# A nanobody against a Pseudomonas integrase, mutation by mutation

Let's begin with a glutamate. It sat on a helix of our target, an integrase family protein from Pseudomonas, and in the starting model three consecutive residues of a nanobody offered it hydrogen bonds from their backbone.

The target sequence, possibly one domain of the protein: MALSDTTVRQVRITGNDYTVGDTDGLALNVTARGGKNWRFRYYWAGVQKRMSLGSYRQISLKEARARRDEARALVAQGINPYEHHKQQRGWNITRLQTSMWSHFPNFP

The starting nanobody: DVQLQASGGGSVQAGGSLRLSCVASQNLDDITLMGWYRQVPGSQRERVALIGRYLIHYAGSVEGRFTISRDNAKNSIYLQMNNLKPEDSAVYYCRAYKGSSYWGQGTQVTVSS

The two are predicted to dock like this:
């Protein structure tokens, strides 16, 4: 099921981490204290990978979907989108996104 | 459909530089990925560089020498090619991916020893 902007705004704070899925590997991770972070799940070399696409505070649902679509296009061409992100680090987009990458399986 | 016009090819000696340009008929934020490919006669087109709104990728053979960039105000992407080698000689094609692939006309790059 696809997320809506309303659903994303109205997620509940439950005291536990949980995930609400969109389509095509995008999900919103909701932390125990209500933090909202975009995640992209994909398969690489037979292993499920997950990468951050940014915080909901800074990245709208529309922007998260655009980032998901770019990353999916790279995967389809045999390029690991995590390595692409690392390559951009030394450029002018580098900053703060980098040290907490997570490659955990999806926990539905 | 996305229409693409590539330009900037030419002849240079090894070690030289060229800058390719590709103008798209749409705002680049409406295109998932753009990039440059190259082809020598008798071979398949090979990927050189890709750029999206957020992501950049280079082929290993050009990393460190080539730089892809985009300018949304001009609906354009660019490929700055430095330290050119004879093996970089090819027809270079601009590609846009938006549900389907759209290709520009080729521009010839020739690098002499």
């Amino acid at each position: 099921m696809a997320l809506s902007d309303t659903t994303v705004r109205q997620v509940r704070i439950t005291g536990n981490d949980y995930t609400v899925g969109d389509t095509d590997g995008l999900a919103l991770n909701v932390t125990a204290r209500g933090g909202k972070n975009w995640r992209f799940r994909y398969y690489w070399a037979g292993v499920q990978k997950r990468m951050s696409l940014g915080s909901y505070r800074q990245i709208s649902l529309k922007e998260a979907r655009a980032r998901r679509d770019e990353a999916r296009a790279l995967v389809a061409q045999g390029i690991n989108p995590y390595e692409h992100h690392k390559q951009q680090r030394g450029w002018n987009i580098t900053r703060l996104q980098t040290s907490m990458w997570s490659h955990f399986p999806n926990f539905p | 459909d996305v229409q693409l016009q590539a330009s900037g090819g030419g002849s240079v000696q090894a070690g030289g530089s060229l800058r390719l340009s590709c103008v798209a008929s749409q705002n680049l934020d409406d295109i998932t990925l753009m990039g440059w490919y190259r082809q020598v006669p008798g071979s398949q087109r090979e990927r050189v560089a890709l750029i999206g709104r957020y992501l950049i990728h280079y082929a290993g053979s050009v990393e460190g020498r080539f730089t892809i960039s985009r300018d949304n105000a001009k609906n354009s992407i660019y490929l700055q090619m430095n330290n050119l080698k004879p093996e970089d000689s090819a027809v270079y094609y601009c590609r846009a991916y938006k549900g389907s692939s759209y290709w520009g006309q080729g521009t010839q790059v020739t690098v002499s020893s």

Residues are numbered sequentially along each chain, without an antibody numbering scheme. Every structure here was predicted, and every verdict on binding was computed from those structures rather than measured.

That glutamate was target E70, and its partners were R53, Y54 and L55 in the binder's CDR2 loop. Nearby, CDR1 rested on target D69, A73 and L74, while CDR3 touched A73 and the framework reached Q77 and I79. A script mutated the binder, and each candidate was compared with the parent sequence, the best design up to that point.

## L50F+G52P

L50F+G52P was predicted to destabilize the complex severely. In the parent's CDR2, L50 had grazed target L74, Q77 and I79, and G52 had grazed E70. The candidate had no reliable pose. Proline restricts the backbone where glycine frees it, so it may have distorted the loop, though the phenylalanine could also have contributed.

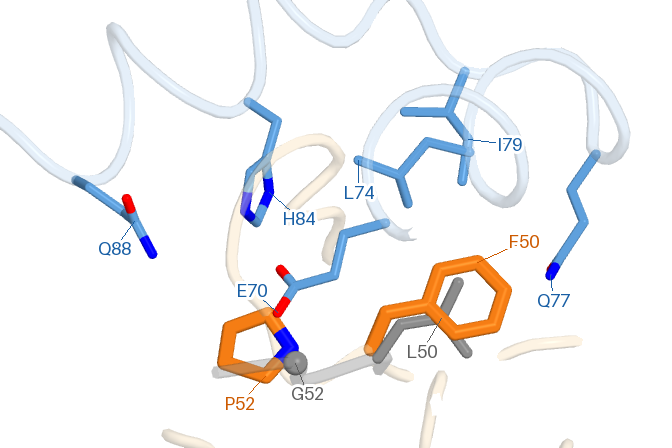
L50F+G52P laid onto the earlier pose near target E70, L74, Q77 and I79, with old side chains gray, new ones orange and target residues blue. In every panel, a dashed line is a polar contact in that particular model; the text follows the consensus of the predictions, so the two can differ.

## R53N+Y54Q

The prediction for R53N+Y54Q was a large loss of stability. Both original residues had bonded to target E70 through their backbone, and Y54 had also leaned on A66, R67 and E70. No convincing arrangement emerged for the candidate. Two smaller polar side chains perhaps covered too little of the helix.

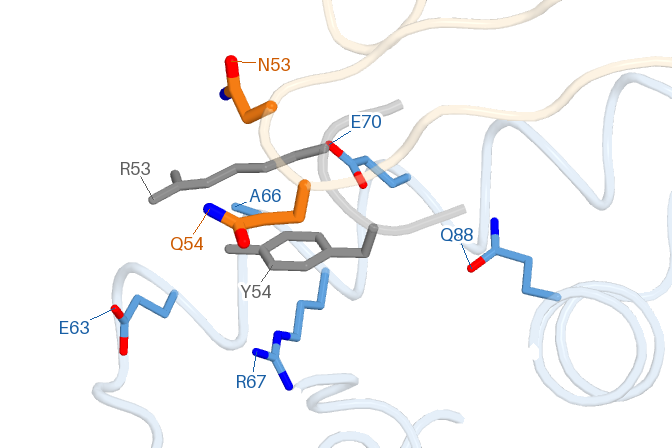
R53N+Y54Q with target E63, A66, R67, E70 and Q88.

## L50F

On its own, L50F was predicted to destabilize the complex. The ring pressed against target Q77 and I79, which leucine had only brushed, and the pose shifted. More contact at one position did not help the whole, possibly because the bulk displaced the binder.

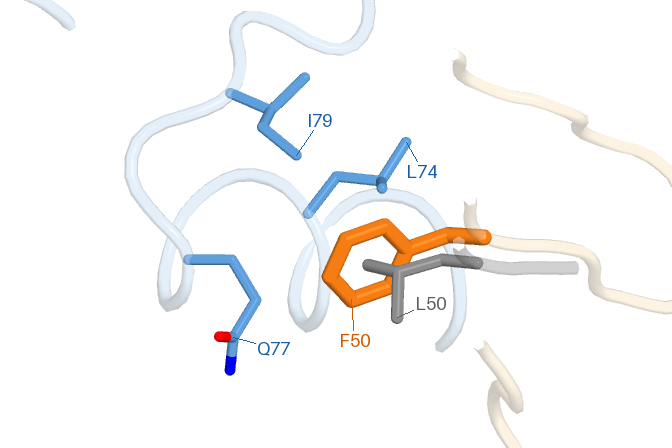
L50F beside target L74, Q77 and I79.

## T32R+L33P

T32R+L33P, in CDR1, was predicted to destabilize the complex sharply. Binder T32 had rested on target D69, and L33 on A73 and L74, but the candidate could not be placed with confidence. Arginine might seem a natural partner for aspartate, yet it came with a proline that removed leucine's hydrophobic reach. Either could have been responsible.

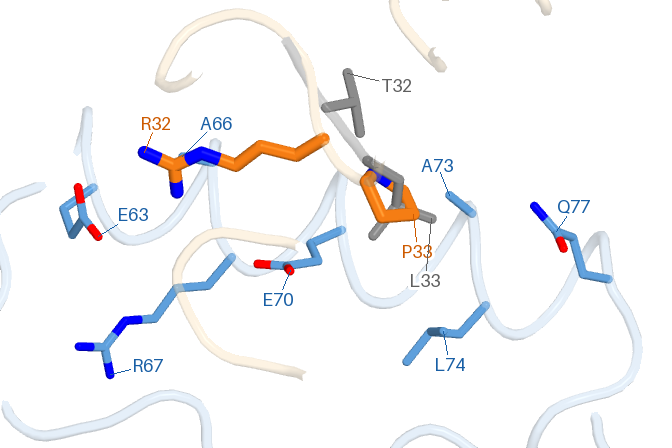
T32R+L33P with target residues including E70, A73 and L74.

## R53Y+Y54H

With R53Y+Y54H, the complex was predicted to be less stable. The parent's backbone bonds to target E70 and its packing on A66 and R67 gave way to an uncertain pose. Both new residues were aromatic, so rings alone were apparently not enough here. The parent stayed unchanged.

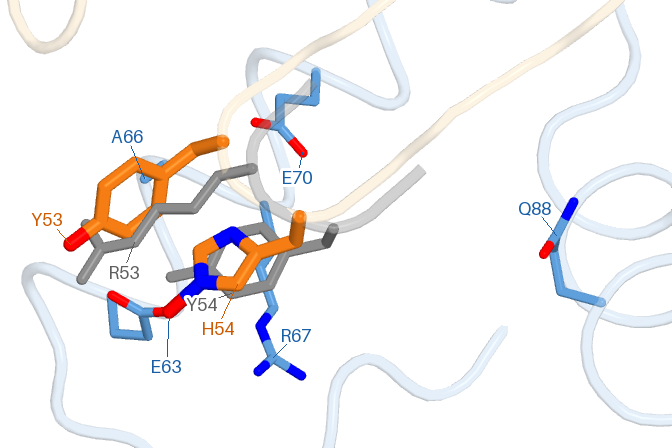
R53Y+Y54H near target E63, A66, R67 and E70.

## Y58H+R95N

Y58H+R95N left predicted stability about where it was. Binder Y58 in CDR2 had lain against target Q87, and binder R95 in CDR3 had just reached Q77. Neither replacement held a steady contact, which suggested that these outlying interactions contributed little. The pair was not kept.

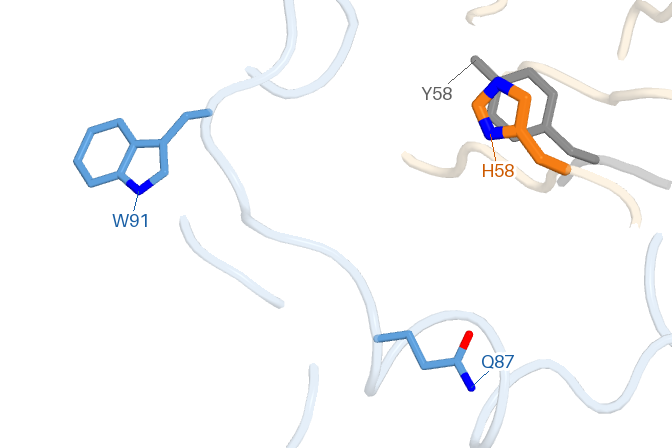
Y58H with target Q87 and W91.

## R53Q+Y97A

For R53Q+Y97A, the prediction was essentially no change in stability. Binder Q53 preserved the backbone bond to target E70, an interaction that needs no particular side chain. In CDR3, A97 lost the tyrosine's contact with target A73. Meanwhile binder Y54 gained packing on E63 and I56 a backbone bond to Q88, so gains may have offset losses. We stayed with the parent.

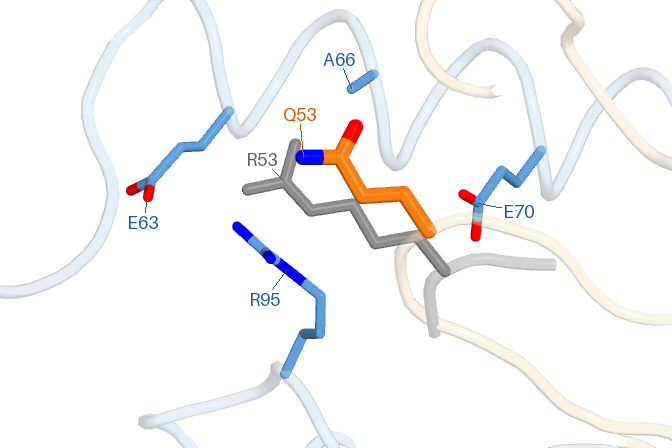
R53Q with target E63, A66, E70 and R95.

## Y58F

Y58F was predicted neither to stabilize nor to destabilize the complex, and was set aside. Without the hydroxyl, the ring only skimmed target Q87. Again, loosening this contact seemed to cost little.

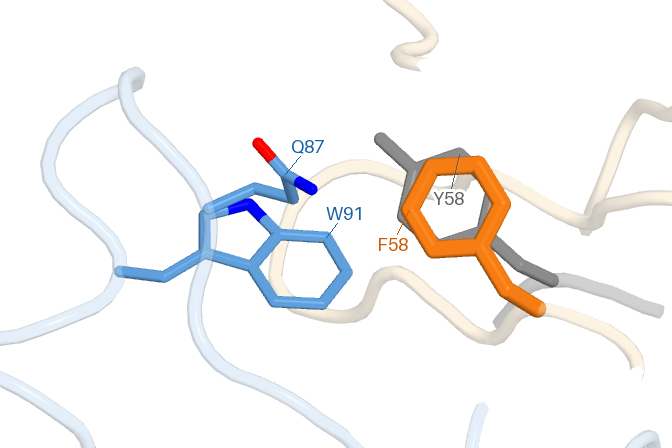
Y58F beside target Q87 and W91.

## Y54F

Y54F was predicted to stabilize the complex, and it entered the parent sequence. Tyrosine had packed on target A66, R67 and E70, with backbone bonds to E70 and Q88. Phenylalanine kept R67 and the E70 bond, gave up the others, and reached the hydrophobic target residues M51 and L53. Next door, binder R53 formed a salt bridge with target E63.

The only chemical difference was a hydroxyl. Burying one is costly unless it finds a partner, so the plain ring probably settled more easily against this partly nonpolar surface.

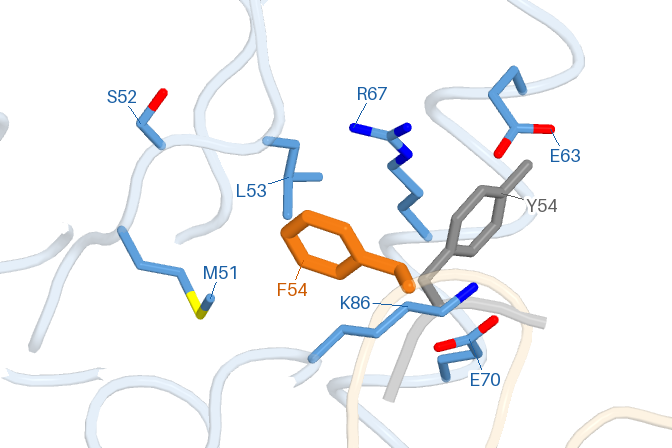
Y54F among target residues including M51, L53, E63, R67 and E70.

## T32I+L55R

The complex was predicted to gain stability from T32I+L55R, and both mutations were carried forward. Binder I32 packed on target D69 and E70, where threonine had reached only D69. At position 55, leucine had been lying on target E70, A71 and L74. Arginine retained L74 and the backbone bond to E70, and added a hydrogen bond to the backbone of target P81. The pose shifted, and binder F54 picked up A66.

Arginine can pack with its stem while donating hydrogen bonds from its tip, and isoleucine offers more nonpolar surface than threonine. Both were plausible gains, and neither was tested alone.

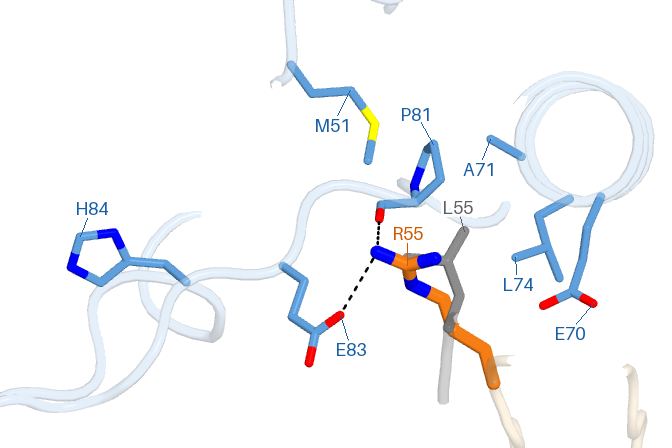
L55R with target residues including E70, A71, L74 and P81.

## F54P+R55G

F54P+R55G brought a steep predicted fall in stability and no dependable pose. It removed the ring lying on target A66, R67 and E70, along with the arginine spanning L74 and P81. Proline also lacks a backbone NH to donate, so the bonding around E70 likely suffered too.

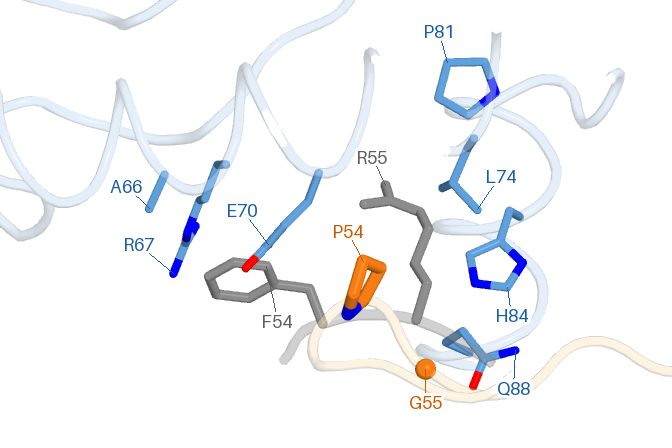
F54P+R55G with target A66, R67, E70, L74, P81, H84 and Q88.

## L50I+G52D

L50I+G52D was predicted to destabilize the complex greatly. Binder L50 had lightly touched target L74, Q77 and I79, and G52 had sat just beside E70. The model could not settle on a pose for the candidate. Aspartate may have crowded and repelled that glutamate, although isoleucine's branching could have mattered as well.

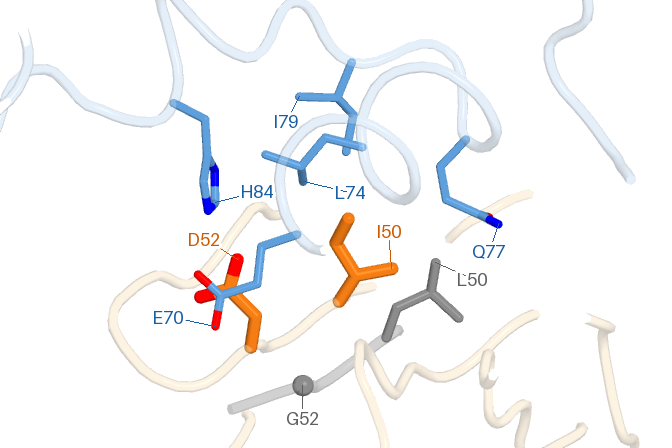
L50I+G52D near target E70, L74, Q77, I79 and H84.

## R95H

R95H made no real difference to predicted stability and was not adopted. By now, binder R95 was hydrogen bonding to target Q77, which the shorter histidine hardly reached. As the pose moved, binder I32 gained target A73 and F54 gained E63, perhaps making up for the missing bond.

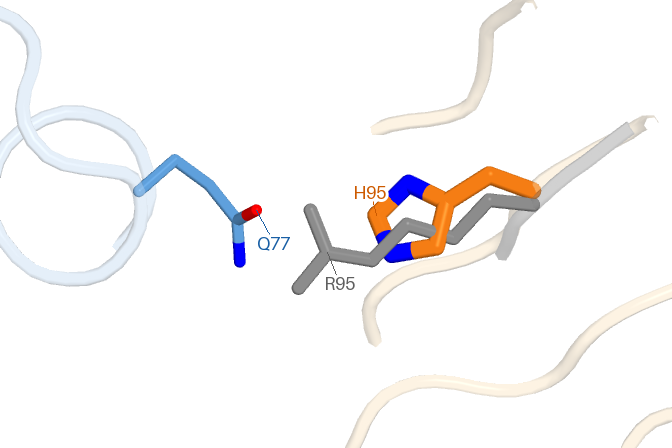
R95H beside target Q77, with the old binder laid onto the new pose.

## L50K+F54H

A marked destabilization was predicted for L50K+F54H. Lysine put a charge where leucine had skirted target L74, Q77 and I79, and histidine made the ring on A66, R67 and E70 smaller and more polar. No trustworthy pose remained. Both positions may prefer nonpolar side chains, but their effects could not be separated.

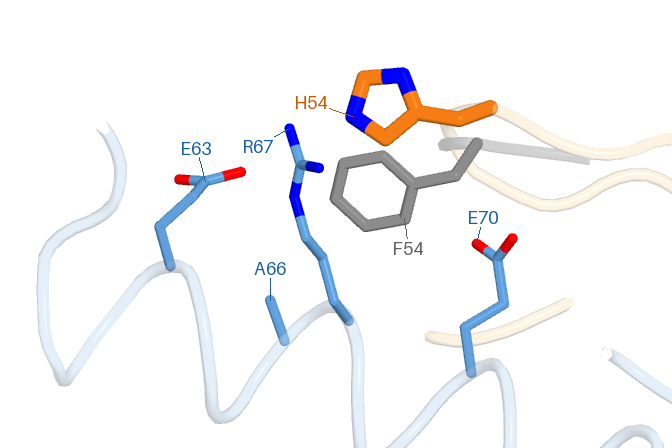
F54H laid onto the earlier pose, with target E63, A66, R67 and E70.

## Y97I+K98L

Y97I+K98L, in CDR3, was predicted to stabilize the complex and gave us a new parent sequence. Binder Y97 had packed on target A73, whereas I97 packed on Q77. Position 98 had no lasting target contact as either lysine or leucine. The pose shifted, and framework Y37 lost its hydrogen bond to Q77.

The compact isoleucine may have suited the space beside Q77, or L98 may have influenced the loop indirectly. The contacts did not settle which.

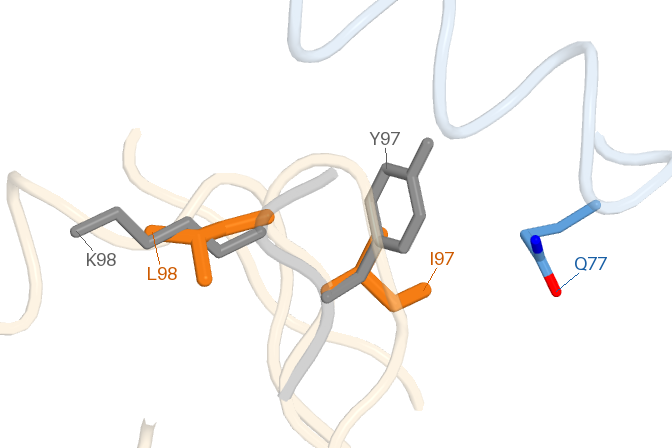
Y97I+K98L near target Q77, with the old binder laid onto the new pose.

## L50Y

L50Y was predicted to destabilize the complex. Leucine was now packing on target Q77. Tyrosine packed on Q77 and I79 and hydrogen bonded to Q77, and binder Y37 recovered its own bond to that glutamine. The added contacts do not explain a loss. As with phenylalanine, however, the pose moved, suggesting that a ring here pushed the binder into a less favorable fit.

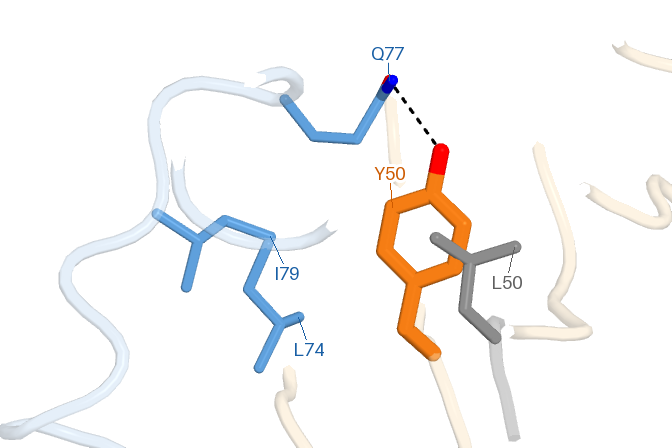
L50Y with target L74, Q77 and I79.

## D30T+S100T

Predicted stability held level with D30T+S100T. Neither binder position, 30 in CDR1 or 100 in CDR3, engaged the target consistently before or after mutation. The parent was retained.

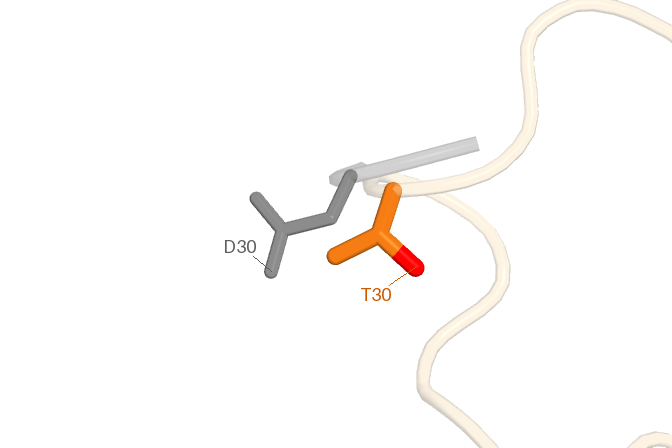
D30T, with no target residue close enough to be drawn.

## I32G+R53Y

I32G+R53Y was predicted to destabilize the complex heavily, and its pose was unresolved. Glycine removed the side chain packed on target D69 and E70, while tyrosine could not reproduce binder R53's salt bridge with E63. Losing two supports along the same helix was a likely cause.

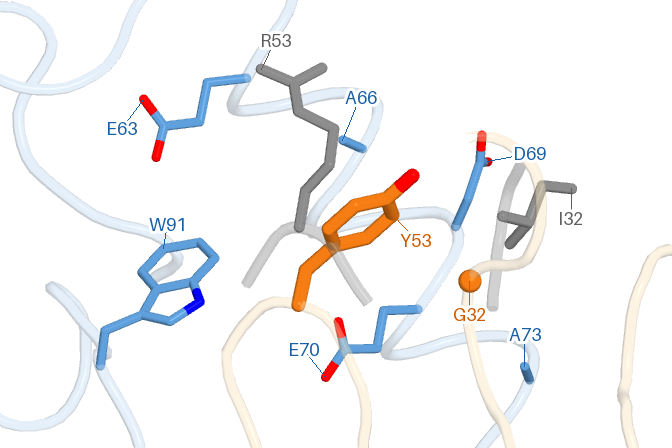
I32G+R53Y with target residues including E63, A66, D69 and E70.

## S100T

S100T alone was predicted to leave the complex about as stable as before, so it was not kept. The pose shifted, but neither serine nor threonine made steady contact with the target.

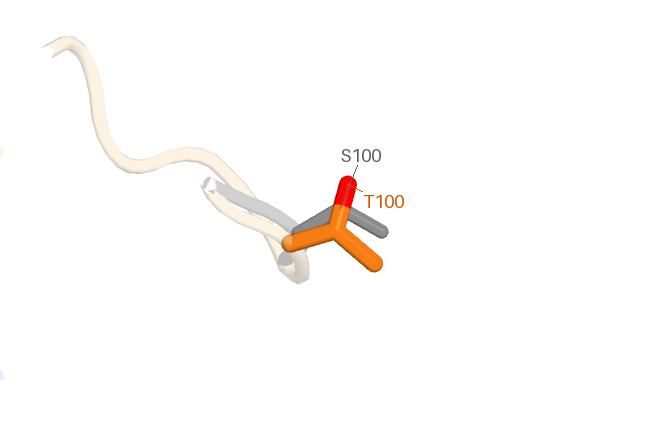
S100T with the old binder laid onto the new pose and no target residue near enough to be drawn.

## The resulting design

The best design overall combined T32I+Y54F+L55R+Y97I+K98L. It was predicted to form a far more stable complex than the starting nanobody, with a confidently modelled interface.

Its sequence: DVQLQASGGGSVQAGGSLRLSCVASQNLDDIILMGWYRQVPGSQRERVALIGRFRIHYAGSVEGRFTISRDNAKNSIYLQMNNLKPEDSAVYYCRAILGSSYWGQGTQVTVSS

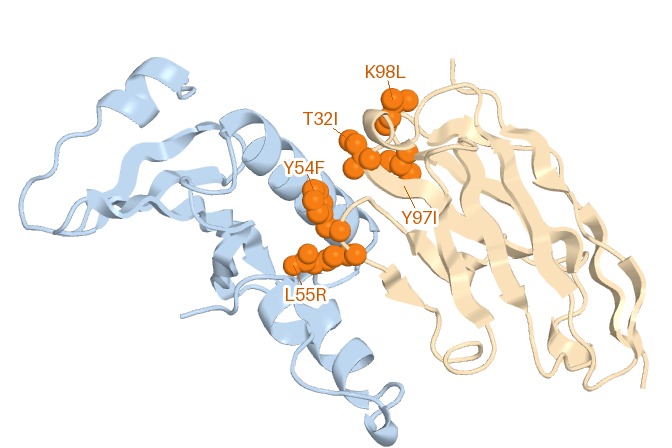
The whole final complex, with the target pale blue, the binder pale orange and side chains that differ from the start as orange spheres.

## What this target wants from a binder

So we return to target E70. The predictions favored a CDR2 that held it with backbone hydrogen bonds from positions 53 to 55, with side chains reaching out on either side. The clearest preference was phenylalanine over tyrosine at 54, finally packed on target A66, R67 and E70. Arginine at 53 paired with target E63, although glutamine was tolerated in an earlier double mutant. Arginine at 55 lay along target L74 and H84 and bonded to the backbone of P81.

Around that core, the models favored aliphatic side chains: binder I32 on target D69 and E70, L33 on E70, A73 and L74, and L50 and I97 on Q77. I32, R55 and I97 each arrived in a pair, so their individual value remained uncertain. Binder R47 and H57 covered target I79, and R95 bonded to Q77. The substitutions tried at binder positions 30, 58, 95 and 100 made little predicted difference.

The predictions argued most directly against aromatic rings at binder position 50, even when they added contacts. With less certainty, since the evidence came from double mutants, they also disfavored replacing G52, putting proline at 33 or 54, using glutamine or histidine at 54 or tyrosine at 53, placing arginine at 32, and cutting 32 or 55 down to glycine. What they favored was an intact backbone grip on the glutamate, surrounded by closely fitting, largely nonpolar packing.